A phenylalanine on a loop between two helices is the landmark of this site. The target is a DNA-binding helix-turn-helix protein from an unclassified Clostridium, possibly a single domain of it, and the binder is a nanobody.

Target: MEKDIYYLVGQNIKKQRKLKGLTQLQLANKTFFSYEFIRKIESKSACRNTFSLDTLSKIALALGVDIRLLFDPLDDDKMA

Starting binder: QVQLQESGGGLVQAGGSLRLSCAASGSSFRIYIMGWYRQAPGKQRELVAAINIEREQLYANSVKGRFTISRDNAANTVYLQMNSLKPEDTAVYYCNVRGVVTKDYGGEYWGQGTQVTVSS

All structures and outcomes here are model predictions, untested by experiment. Residues are numbered sequentially along each chain, without an antibody numbering scheme.

At the start, the binder's Ile33 (CDR1), Ala50, Asn52 and Leu58 (CDR2) pack against the target's Phe32, and Arg98 (CDR3) hydrogen-bonds to its backbone. Binder Tyr32, Ile33, Asn52 and Ile53 meet the target's Asn29, with Tyr32 also reaching target Leu25. Each candidate is made from, and compared with, the best design so far: the baseline.

## Candidate 1

How would you characterise the impact of A50I, N52H and I53D on the bound state?

Prediction: It is destabilised, and the baseline stays. No reliable pose emerges. Larger side chains at binder positions 50 and 52 may crowd target Phe32, and histidine may miss Asn52's hydrogen bond to the target's Asn29 backbone.

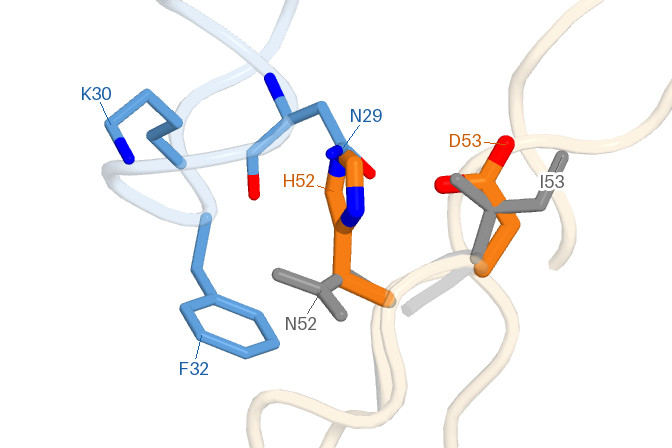
N52H and I53D, overlaid on the baseline pose near target Asn29, Lys30 and Phe32, with old side chains gray, new ones orange and target residues blue. Only one of the repeated predictions is pictured each time, with dashes for its possible hydrogen bonds; a bond that most other predictions lack is treated as absent in the text.

## Candidate 2

Is it correct to say that the E54S, L58V variant outperforms the baseline?

Prediction: Incorrect; it underperforms and is set aside. Binder Glu54 only grazes target Asn29, whereas Leu58 rests against target Phe32. The new pose is uncertain, but valine may be too short to reach the ring.

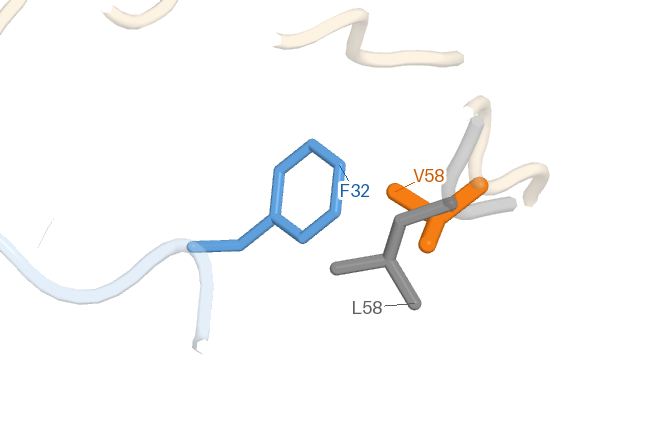
L58V beside target Phe32.

## Candidate 3

In which direction do A50S, E54W and L58F push predicted binding?

Prediction: Downward, so none is kept. The model cannot place this candidate with confidence. Two of the binder's aliphatic contacts with target Phe32 become polar or bulky, and a large tryptophan arrives near target Asn29; any of these could be responsible.

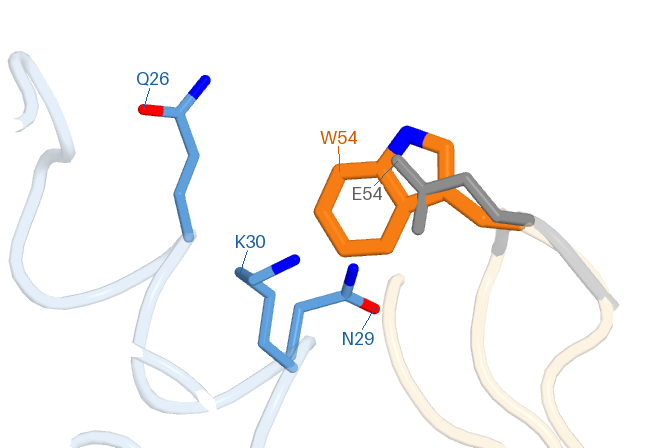
E54W, overlaid on the baseline pose near target Gln26, Asn29 and Lys30.

## Candidate 4

Could you tell me whether I33T and E54K improve the modelled affinity?

Prediction: No, it drops, and the baseline stands. Binder Ile33 packs on target Asn29 and Phe32, and the smaller, more polar threonine may cover them poorly. Lysine also reverses the charge at position 54. No dependable pose remains to separate the effects.

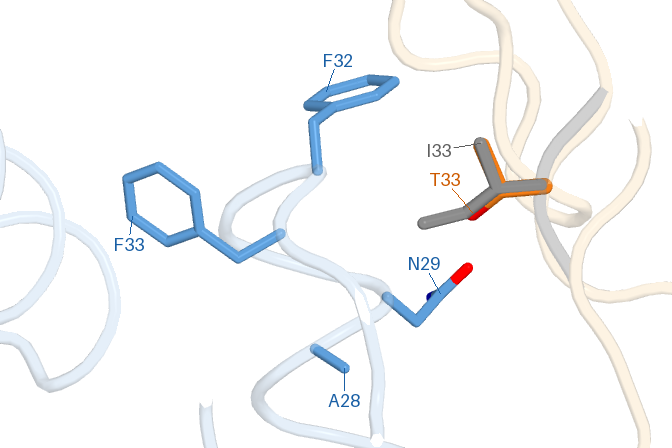
I33T, overlaid on the baseline pose near target Asn29, Phe32 and Phe33.

## Candidate 5

What would you expect from applying N52F, E56V and L58Y?

Prediction: Expect weaker binding; the edits are dropped and the pose is unresolved. Phenylalanine cannot make binder Asn52's side-chain hydrogen bond, and two new rings may crowd target Phe32, which binder Glu56 merely brushes.

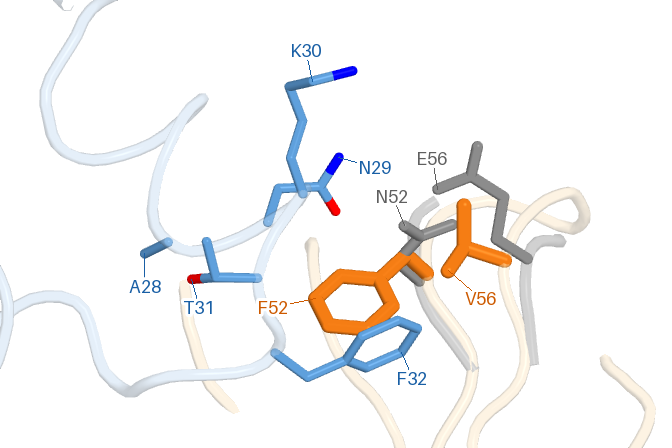
N52F and E56V, overlaid on the baseline pose near target Asn29 and Phe32.

## Candidate 6

State whether Q57T, R98K and D104G together are favourable or unfavourable for predicted binding.

Prediction: Favourable; this becomes the baseline. Binder Lys98 packs on target Ser34, replacing arginine's hydrogen bond to the Phe32 backbone, so that bond appears dispensable. Binder Thr57 skims Phe32 as glutamine did, and Gly104 gains a faint touch on target Leu25. No single edit can be credited.

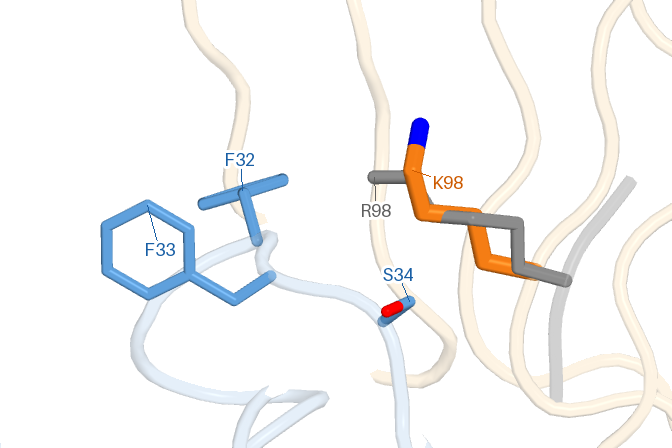
R98K beside target Phe32, Phe33 and Ser34.

## Candidate 7

How do Y32E, G99Q and G106S affect the bound state?

Prediction: It is greatly destabilised, with no credible pose, and the baseline holds. Glutamate replaces the binder ring that packs on target Asn29. Both CDR3 glycines lie lightly against target Leu25, where these side chains may not fit.

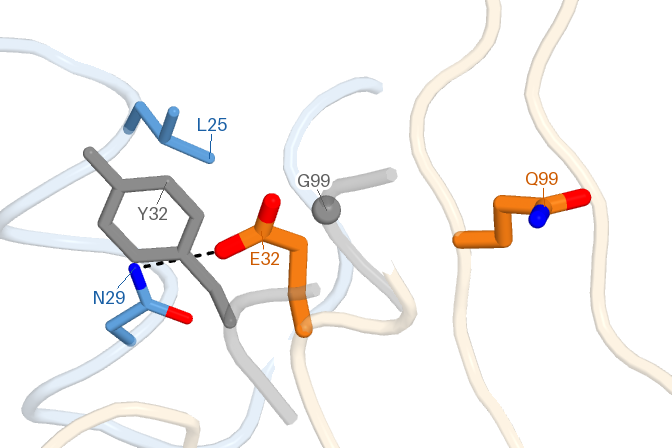
Y32E and G99Q near target Leu25 and Asn29.

## Candidate 8

Does the I33V, L58G variant outperform the baseline?

Prediction: No; it falls far short and is discarded. Both edits strip hydrophobic surface from binder residues that pack on target Phe32, which plausibly explains why no firm pose is found.

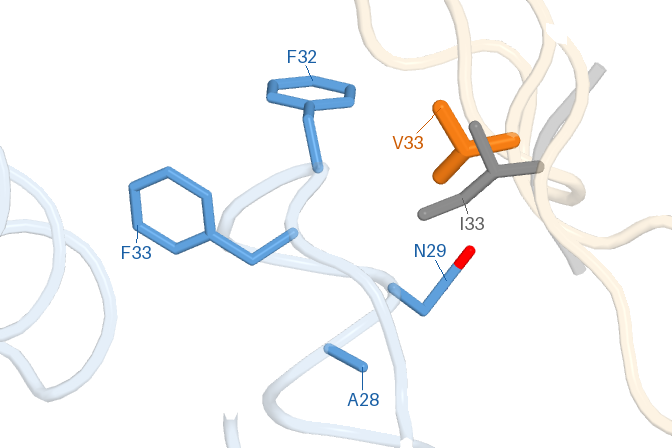
I33V near target Asn29, Phe32 and Phe33.

## Candidate 9

Which way do I33F and T57F move predicted binding?

Prediction: Sharply downward, so neither is kept. Binder Ile33 sits against target Asn29 and Phe32, with Thr57 at the fringe of Phe32. Two added rings may be too bulky, though the pose is too uncertain to tell.

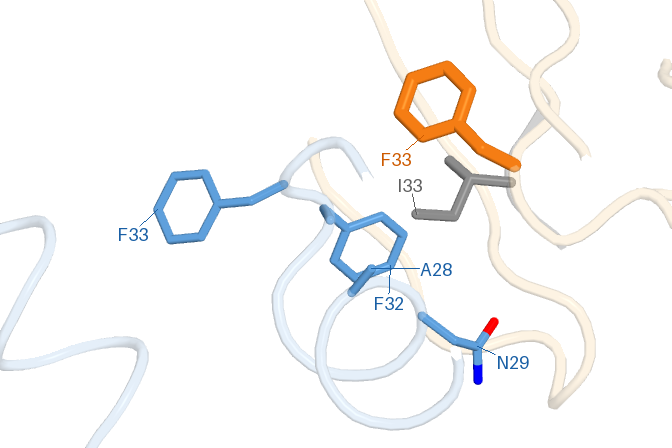
I33F near target Ala28, Asn29 and Phe32.

## Candidate 10

Do R30I and I53L improve the modelled affinity?

Prediction: Yes, it improves, and both are carried forward. Binder Leu53 keeps its backbone hydrogen bond to target Asn29 and adds packing there, perhaps because leucine branches farther from the backbone. Binder position 30 makes no steady contact either way, though it may contribute indirectly.

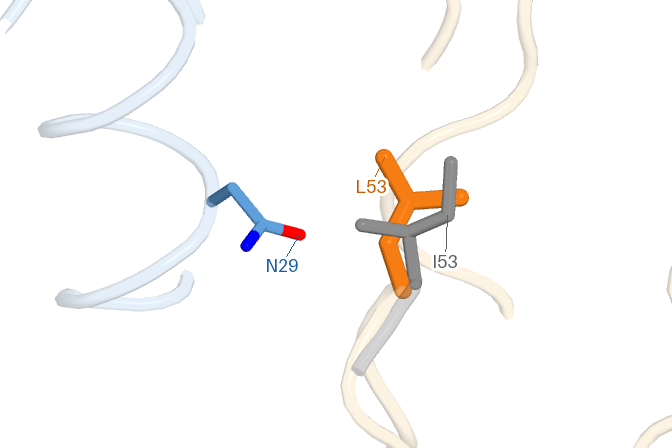
I53L beside target Asn29.

## Candidate 11

What would you expect from N52F with Y105N?

Prediction: Expect much weaker binding, with no trustworthy pose; the baseline remains. Binder Tyr105 only grazes target Glu36, so the likelier cause is losing Asn52, which bonds to the target's Asn29 backbone while packing on Asn29 and Phe32.

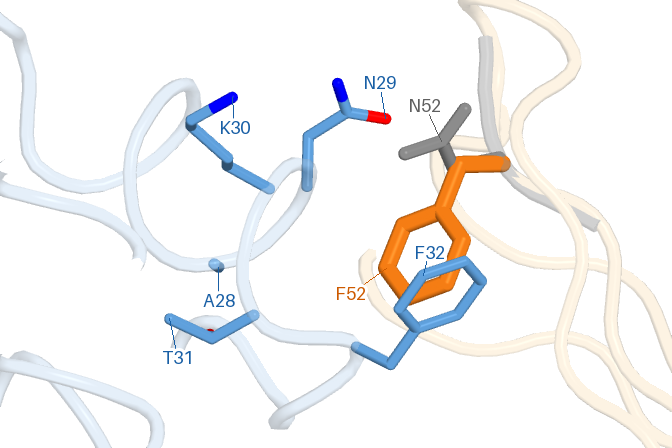
N52F, overlaid on the baseline pose near target Asn29 and Phe32.

## Candidate 12

Are E54L, T57L and G106L favourable or unfavourable for predicted binding?

Prediction: Strongly unfavourable, and they are dropped. In this baseline, binder Glu54 hydrogen-bonds to target Asn29, and the Gly106 backbone to target Glu36. Leucine cannot make the first bond and may distort the loop making the second. Thr57 hardly meets the target, and the new pose is unresolved.

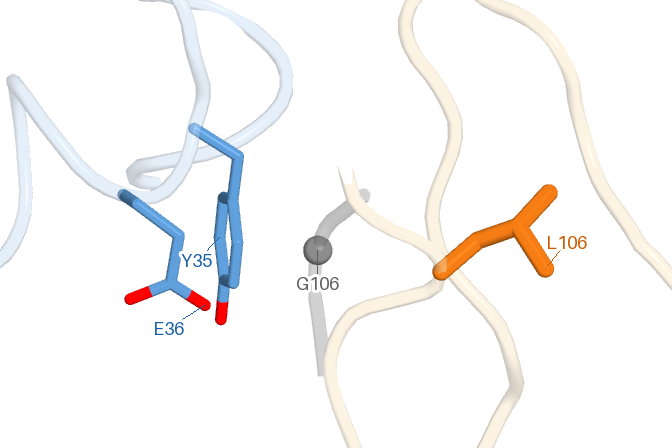
G106L, overlaid on the baseline pose near target Tyr35 and Glu36.

## Candidate 13

What is the impact of F29Y and G99A on the bound state?

Prediction: It is stabilised, giving a new baseline. Neither binder position touches the target steadily, before or after, so contacts do not explain the gain. An effect on loop shape is possible.

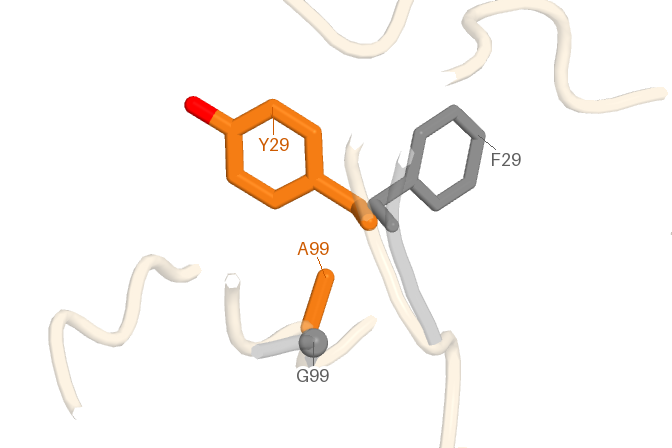
F29Y and G99A, with no target residue close enough to draw.

## Candidate 14

Is it correct that the I33F, N52S variant outperforms the baseline?

Prediction: Incorrect; it does far worse and is set aside. Both binder positions pack on target Phe32, and serine may be too short for Asn52's bond to the target's Asn29 backbone. The model settles on no reliable pose.

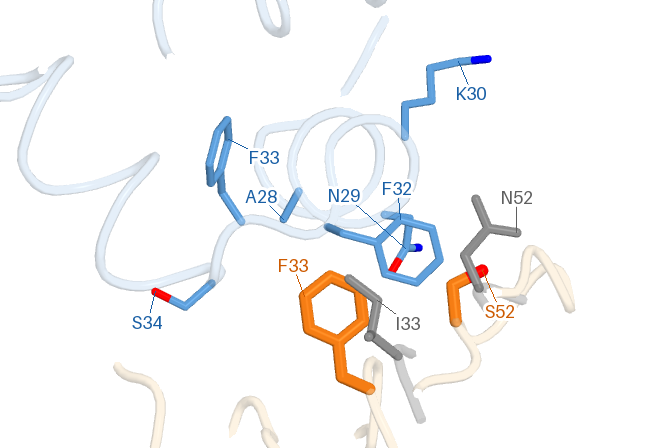
I33F and N52S near target Asn29, Phe32 and Phe33.

## Candidate 15

In which direction do I33F, L53A and Y105F push predicted binding?

Prediction: Steeply downward; the baseline is unchanged. Binder Phe33 still packs on target Phe32, and Phe105 skims target Tyr35 and Glu36. Binder Ala53 keeps the backbone bond to target Asn29 but loses the packing. Binder Tyr32 and Glu54 also lose Asn29, and Lys98 loses target Phe33, suggesting that the whole interface loosens.

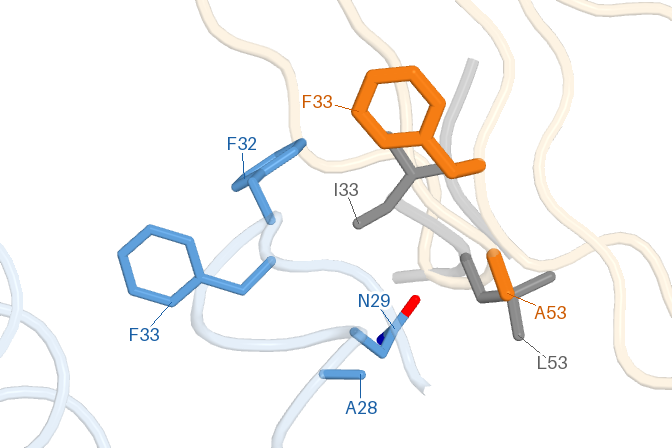
I33F and L53A near target Asn29, Phe32 and Phe33.

## Candidate 16

Could you tell me whether N52Q, E54Q and K98R improve the modelled affinity?

Prediction: No, it drops sharply, no clear pose emerges, and none is kept. Glutamine's extra methylene may misplace binder Asn52's bond to target Asn29. Binder Glu54, also bonded to Asn29, loses its charge, and arginine replaces the lysine packed on target Phe33 and Ser34.

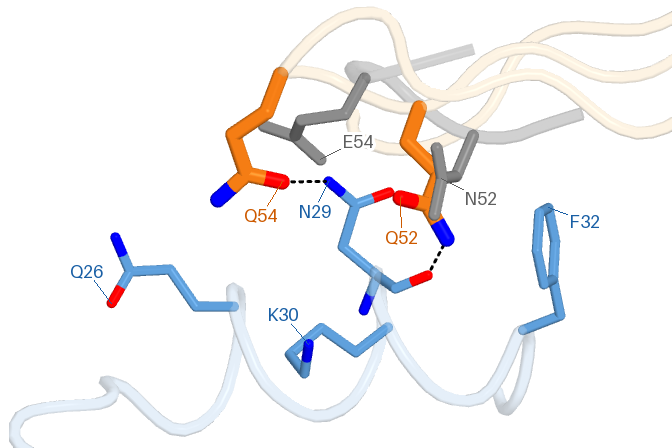
N52Q and E54Q near target Asn29, Lys30 and Phe32.

## Candidate 17

What would you expect from E54D, V100L and Y105I?

Prediction: Expect stronger binding; all three are kept. Binder Asp54 preserves the hydrogen bond to target Asn29, and Leu100 packs on target Leu25 and Tyr35 as valine did, perhaps more fully. Binder Ile105 brushes Tyr35 as well as Glu36, while Tyr32 leaves Asn29. The credit cannot be divided.

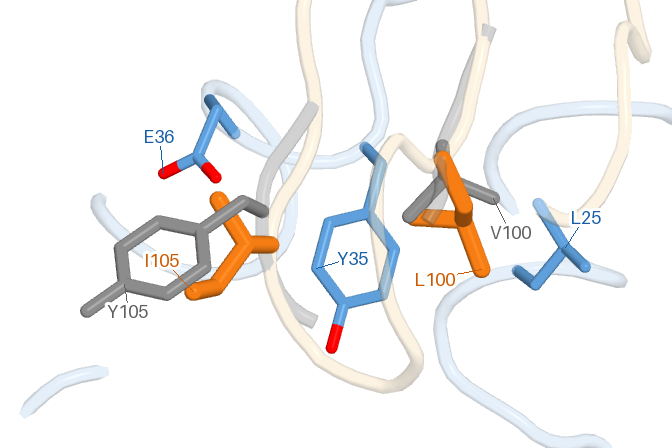
V100L and Y105I near target Leu25, Tyr35 and Glu36.

## The final design

Candidate 17 is the best overall, with a confidently modelled interface and far better predicted binding than the start. It carries F29Y, R30I, I53L, E54D, Q57T, R98K, G99A, V100L, D104G and Y105I.

Final binder: QVQLQESGGGLVQAGGSLRLSCAASGSSYIIYIMGWYRQAPGKQRELVAAINLDRETLYANSVKGRFTISRDNAANTVYLQMNSLKPEDTAVYYCNVKALVTKGIGGEYWGQGTQVTVSS

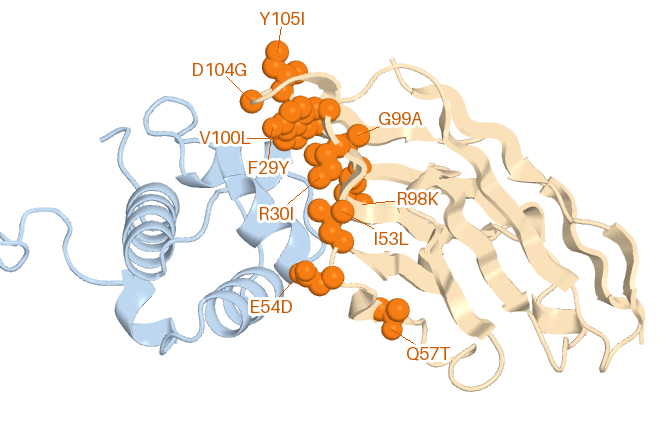
The final complex, with the target pale blue, the binder pale orange and side chains that differ from the start as orange spheres.

## What this target wants

Around target Phe32, the predictions favour modest aliphatic side chains: binder Ile33, Ala50 and Leu58. At target Asn29, they favour Asn52 bonding to the backbone, Leu53 packing alongside and an acidic hydrogen-bonding residue at binder position 54.

Farther along, they favour binder Lys98 against target Phe33 and Ser34, Leu100 against Leu25 and Tyr35, and Gly106 offering its backbone to Glu36. Binder Tyr32 provides a ring that finally packs on target Leu25, Ala28, Ser34 and Tyr35, and it hydrogen-bonds to the Tyr35 backbone.

The predictions argue against replacing binder Asn52, shrinking or enlarging the residues around target Phe32, or adding a side chain at binder position 106. Since every candidate combines edits, these preferences remain inferences.